The target is a DUF86 domain-containing protein from Victivallis, and the sequence used here may be a single domain of it. Its binding site is mostly helical, with some loops, and mixes hydrophobic side chains with charged ones.

Target sequence: MNHILERIGEIDESLNVPFEEYSGNKDKQAALFAHLVIIGEAAGRLSRELRDKYSEVSWKNAVGPRNILVHDYVRVDYEVLWETAMNDLPVLKKQIQKILEDISEK

Starting design, a 63-residue minibinder: SPMDEEIRELLEVFLRIFEAVKEGAESMLDEDPDGPDAEALREIIESAEENMRIARGLIEALA

All structures and outcomes are computational predictions, assessed at the interface, and none is a measurement. Each trial mutates the working design, meaning the best binder so far. The starting design has no reliably predicted binding mode.

With L10M/L29Y, predicted binding comes out stronger than for the starting design. A defined complex emerges, with Met10 on the binder's first helix resting against the target's Leu46 and Ile99. Tyr29 finds no consistent partner. Flexible methionine plausibly suits this hydrophobic patch, though the two mutations are not tested separately. Both enter the working design.

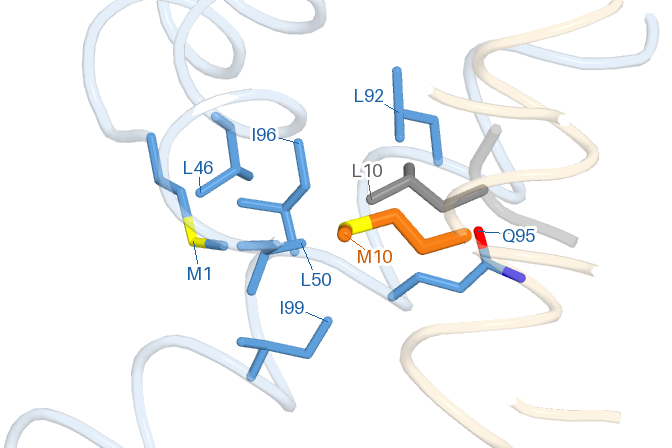
L10M near the target's Leu46 and Ile99, with the old side chain in gray, the new one in orange and target residues in blue. Throughout, dashed lines are the polar contacts of just the one model drawn; the description keeps to bonds found in a majority of the models.

Predicted affinity after M10Y/E31R/L58M is reduced, and the binding mode becomes uncertain. The binder gives up Met10 and also Leu58, which lies on its second helix against the target's Ser47, Leu50 and Arg51. Its Glu31 has no regular contact to lose. A rigid, polar-tipped tyrosine may fit poorly at position 10, but any of the three could contribute.

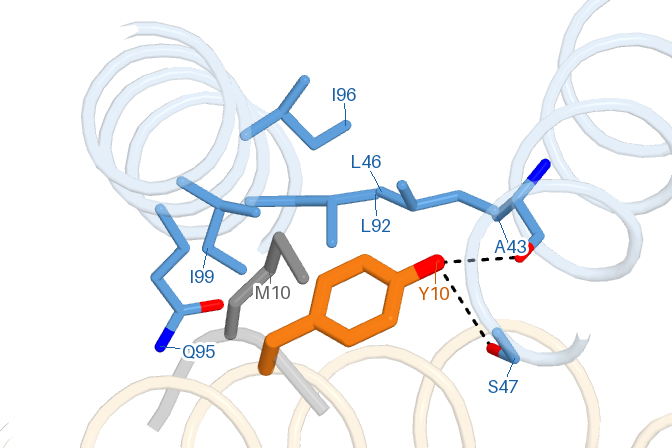
M10Y with the target's Leu46, Leu92 and Ile99.

Carrying M10F/M28F, the modelled complex appears far less stable than with the working design. Two binder methionines become rigid rings, one at the target's Leu46 and Ile99 and the other at its Phe33, and no dependable structure results. A second setback involving an aromatic residue at position 10 suggests that shape matters there as well as hydrophobicity, although M28F may share the blame.

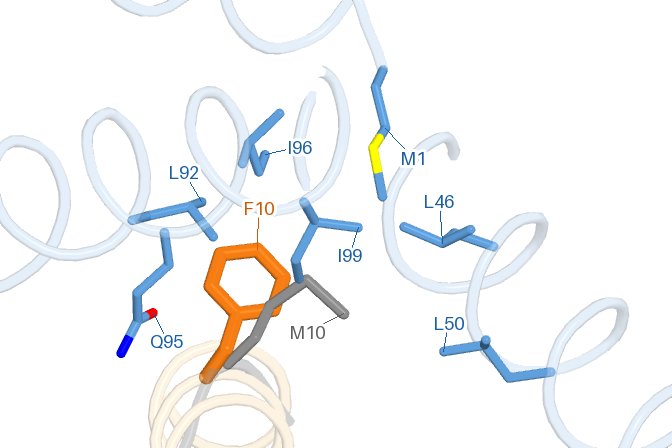
M10F overlaid on the earlier design's pose, near the target's Leu46 and Ile99.

The predicted affinity of the I17L/E26W variant comes out behind the working design, and the binder cannot be placed with confidence. Its Ile17 normally sits against the target's Ile39, while its Glu26 makes no lasting contact. Moving the branch point from isoleucine to leucine could spoil that fit, or the bulky tryptophan could be responsible.

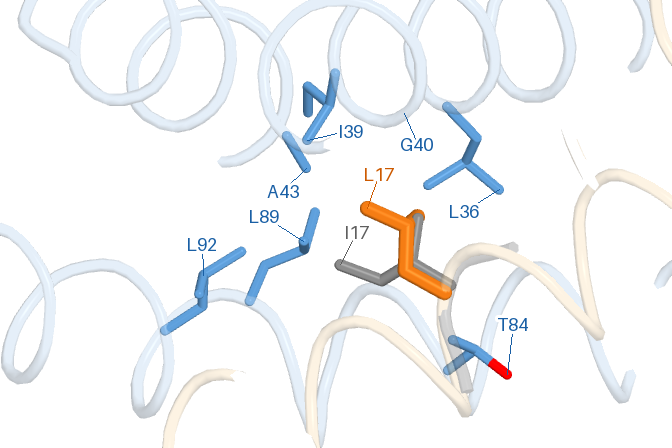
I17L beside the target's Leu36, Ile39 and Ala43.

R16F/A25R/E31G is predicted to reduce binding and leaves the pose unresolved. It removes the salt bridge from the binder's Arg16 to the target's Asp88, and puts a long, charged side chain where the binder's small Ala25 meets the target's Phe33. Glycine at position 31 may also loosen the helix. Each is a reasonable cause, but none is isolated.

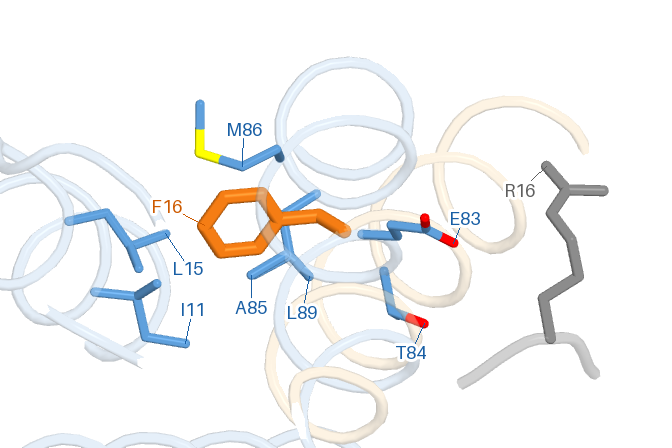
R16F overlaid on the earlier design's pose, near the target's Thr84, Ala85 and Leu89.

With I54V, computed binding comes out about equal to the working design. Like isoleucine, valine at this second-helix position lies against the target's Ser47, Arg48 and Arg51, and it also reaches Trp59. The extra methyl group of isoleucine seems dispensable, and the working design keeps Ile54.

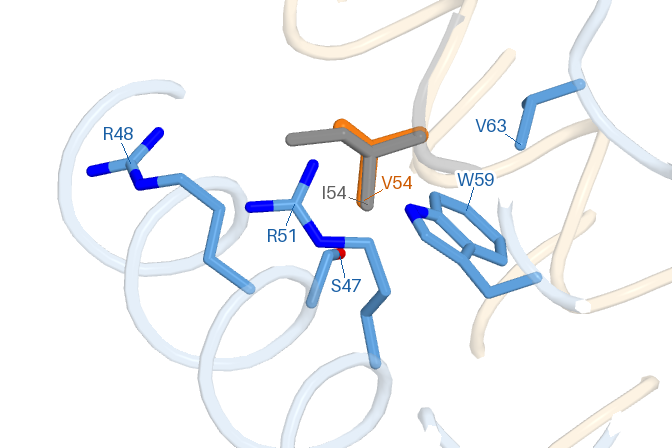
I54V among the target's Ser47, Arg48, Arg51 and Trp59.

Predicted affinity after E6L is improved. The binder's Glu6 forms a salt bridge with the target's Lys98 but also sits close to the like charge of Asp102. Leucine gives up the bridge, removes the repulsion and settles against the target's Lys98 and Ile99. The binder also gains a contact from Met3 to the target's Ile99, and a backbone hydrogen bond between Glu9 and the target's Gln95. Hydrophobic packing appears to be worth more here than an ion pair with a competing acid nearby. E6L is carried forward.

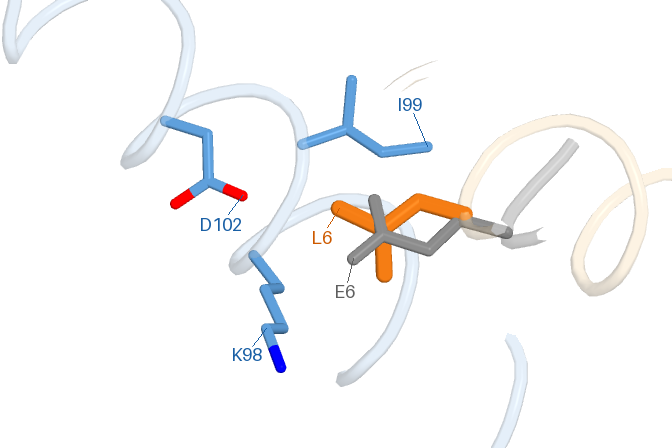
E6L with the target's Lys98, Ile99 and Asp102.

Carrying I7Q/G24V, the modelled complex appears much less stable than with the working design and has no clear arrangement. Both original residues are on the binder's first helix and only graze the target, Ile7 at Leu50, Tyr54 and Ile99, and Gly24 at Phe33 and Leu81. Such light contacts do not explain so large a drop.

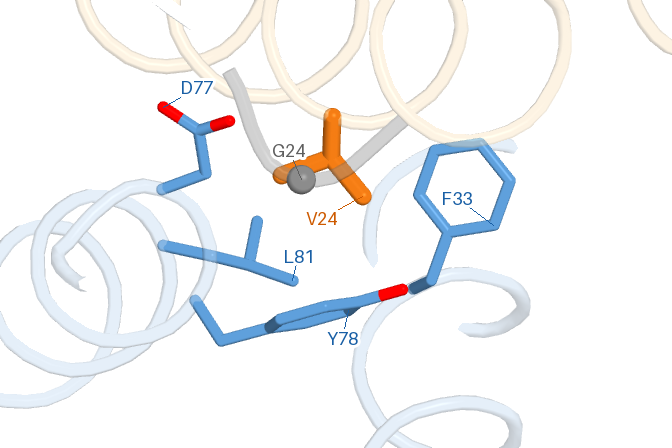
G24V near the target's Phe33, Asp77, Tyr78 and Leu81.

The predicted affinity of the I7Q/G24V/A61V variant comes out ahead of the working design. Gln7 remains as peripheral as isoleucine, while Val24 now nestles against the target's Phe33, Asp77 and Leu81, presumably filling space that glycine leaves empty. Binder position 61 shifts from the target's Val57 to Tyr54, and the binder's Ala25 loses touch with Phe33 on the target. Only A61V separates this trial from the previous one, so it makes the difference in this background, though one exchanged contact hardly accounts for the reversal. All three mutations join the working design.

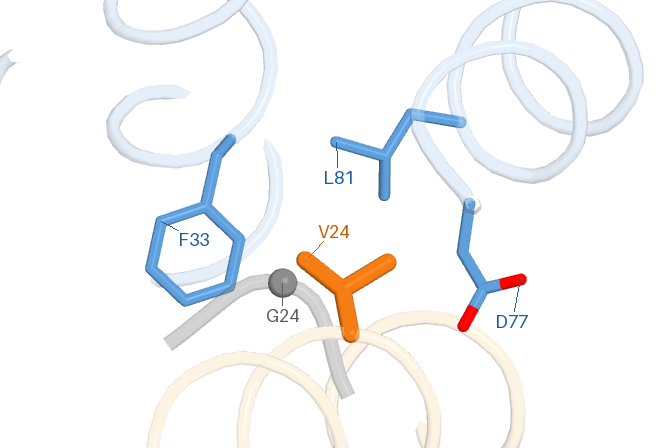
G24V with the target's Phe33, Asp77 and Leu81.

F14V is predicted to reduce binding sharply, leaving no trustworthy pose. From the middle of the binder's first helix, Phe14 reaches the target's Ile4, Ala43, Leu46 and Leu92. Valine is probably too short to span this hydrophobic pocket, and it is also less favorable in a helix. As a single mutation, it points directly to Phe14 as an anchor.

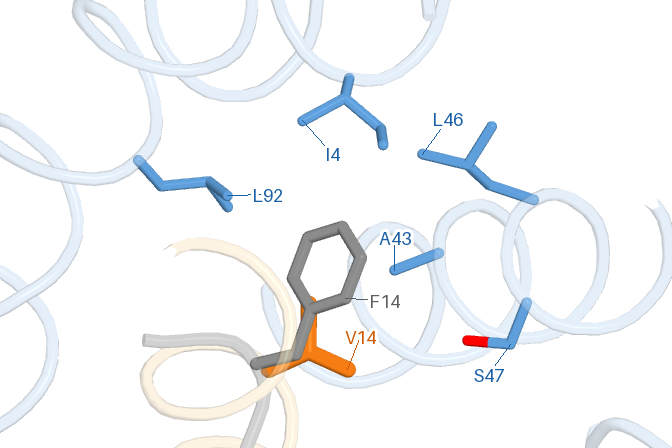
F14V amid the target's Ile4, Ala43, Leu46 and Leu92.

With L6Y/E23R/S27W, predicted binding comes out far weaker than for the working design, and the binder's position is undetermined. Tyrosine replaces the leucine lying on the target's Lys98 and Ile99. The binder's Glu23 only brushes the target's Asp77 and Val80, as its Ser27 does Arg75 and Asp77. The larger replacements may crowd these spots, but their effects cannot be separated.

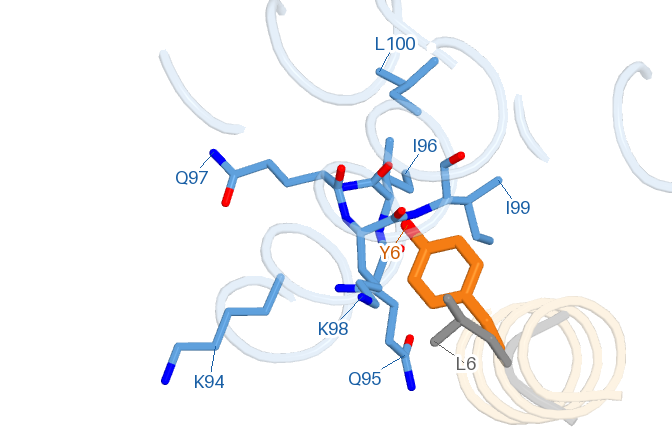
L6Y overlaid on the earlier design's pose, near the target's Gln95, Lys98 and Ile99.

Predicted affinity after L6H/V61S is greatly reduced, again without a settled binding mode. Polar side chains replace hydrophobic ones at both ends of the binder, Leu6 against the target's Lys98 and Ile99 and Val61 against its Tyr54. Together with the previous trial, this suggests that position 6 prefers an aliphatic side chain to a polar ring, although neither trial changes it alone.

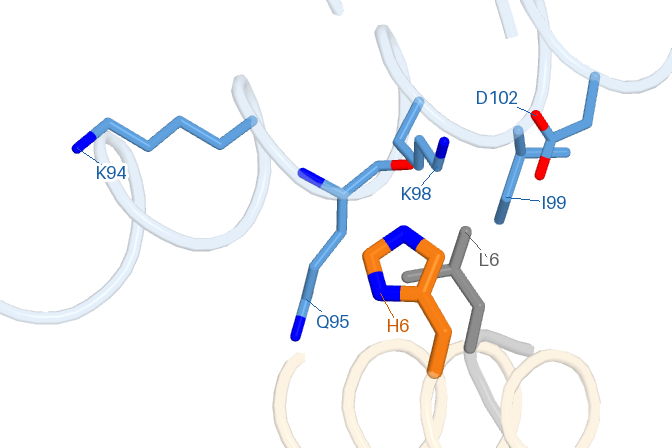
L6H beside the target's Lys98, Ile99 and Asp102.

Carrying I54V, now in the updated background, the modelled complex appears about as stable as with the working design. Valine again keeps the target's Ser47, Arg48 and Arg51 and adds Trp59. The binder's Ile44 and Ser47 also pick up the target's Ile68 and Val63, respectively. These extra contacts bring no clear benefit, so Ile54 stays.

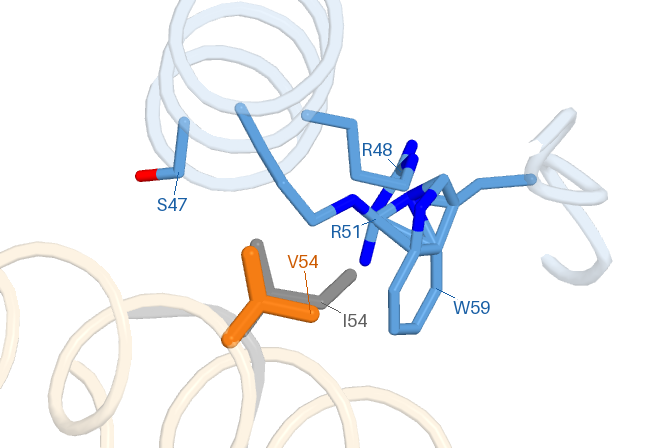
I54V with the target's Ser47, Arg48, Arg51 and Trp59.

The predicted affinity of the M10L/V13T/L58V variant comes out far behind the working design, with no reliable complex. The binder's Met10, by now touching the target's Met1, Leu46, Gln95 and Ile99, reverts to the starting leucine. Threonine brings a hydroxyl to where the binder's Val13 meets the target's Asp88 and Leu92, and valine shortens the reach of position 58 toward the target's Ser47, Leu50 and Arg51. The result fits a preference for unbranched methionine at position 10 without proving it.

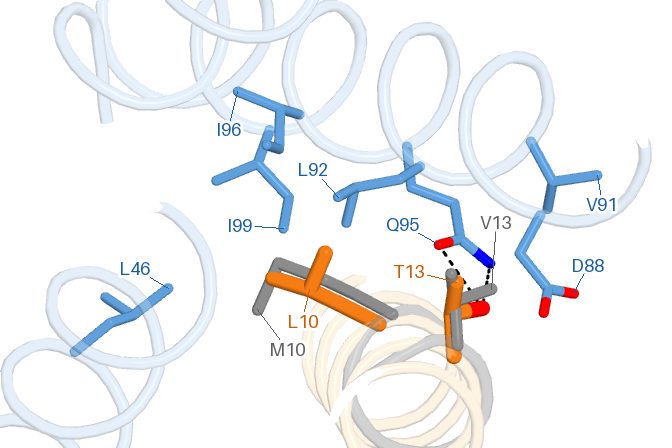
M10L and V13T with the target's Leu46, Asp88, Leu92 and Ile99.

A40I/V61A is predicted to leave binding essentially unchanged. On the binder's second helix, position 40 trades the target's Leu69 for Asn67 in the same loop. Ala61 has no persistent contact, while the binder's Ala25 returns to the target's Phe33. Either these changes offset each other or the contact made by Val61 matters less than its earlier effect implies. Neither mutation is kept.

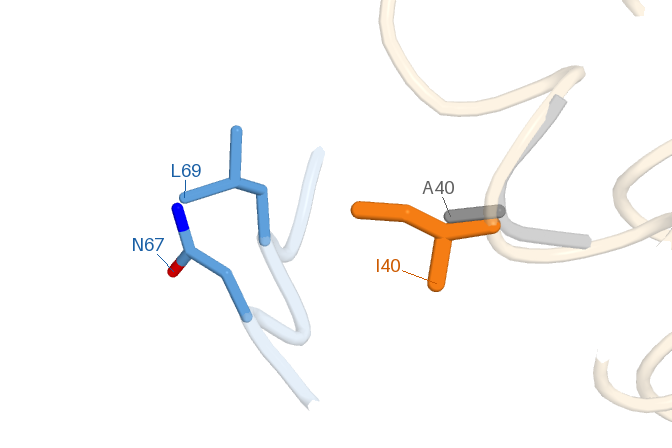
A40I next to the target's Asn67 and Leu69.

With E9Q/L58I, predicted binding comes out stronger than for the working design. Gln9 retains the backbone hydrogen bond with the target's Gln95, and Ile58 meets the same Ser47, Leu50 and Arg51 on the target as leucine does. Elsewhere, the binder's Ala25 and Ser27 gain the target's Phe33 and Val76, while its Val13 loses Leu92. A small adjustment of the whole pose may be at work, since the contacts of the mutated residues do not explain the gain. Both mutations are kept.

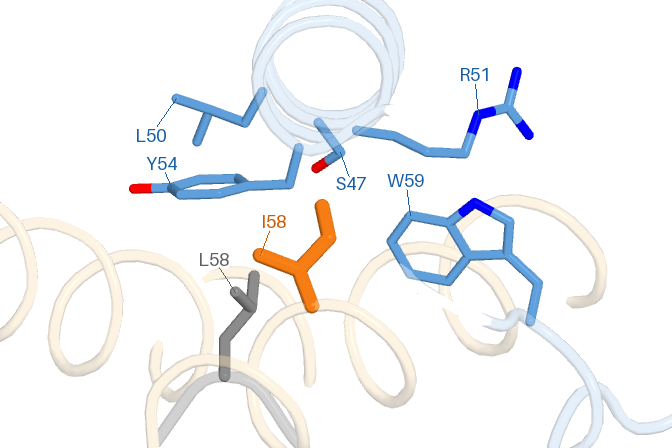
L58I with the target's Ser47, Leu50, Arg51 and Tyr54.

This last variant is the best design overall. It has a confidently modelled interface and is predicted to bind far better than the starting design, from which it differs by E6L/I7Q/E9Q/L10M/G24V/L29Y/L58I/A61V.

Final design: SPMDELQRQMLEVFLRIFEAVKEVAESMYDEDPDGPDAEALREIIESAEENMRIARGIIEVLA

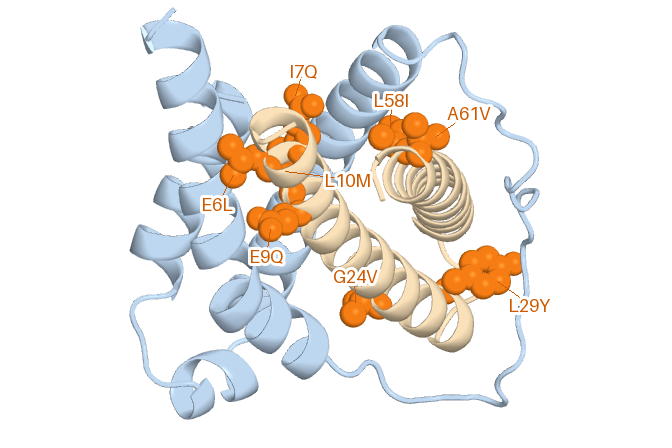
The whole final complex, with the target in pale blue, the binder in pale orange and side chains that differ from the start as orange spheres.

Against this target, the predictions favor a hydrophobic stripe along the binder's first helix. The best-supported choices are a large aromatic residue at position 14, for the pocket around the target's Leu46 and Leu92, and leucine at position 6, against its Lys98 and Ile99. Evidence from combined mutations also favors flexible methionine at position 10, between the target's Leu46 and Ile99, and an arginine at position 16 to pair with its Asp88. In the final model, the binder's Val24, Ala25, Met28, Leu41 and Ile44 surround the target's Phe33. On the second helix, branched aliphatic residues suit the surface around the target's Ser47 and Arg51, with isoleucine or valine at position 54 and isoleucine at position 58.

The predictions argue against shrinking the binder's Phe14 or placing an acid at position 6, close to the target's Asp102. Less certainly, they disfavor rings at binder positions 6 and 10, and bulky replacements near the target's Phe33. Mutations are best judged in combination, since the same pair can lower predicted affinity on its own and belong to an improved design when a distant residue also changes.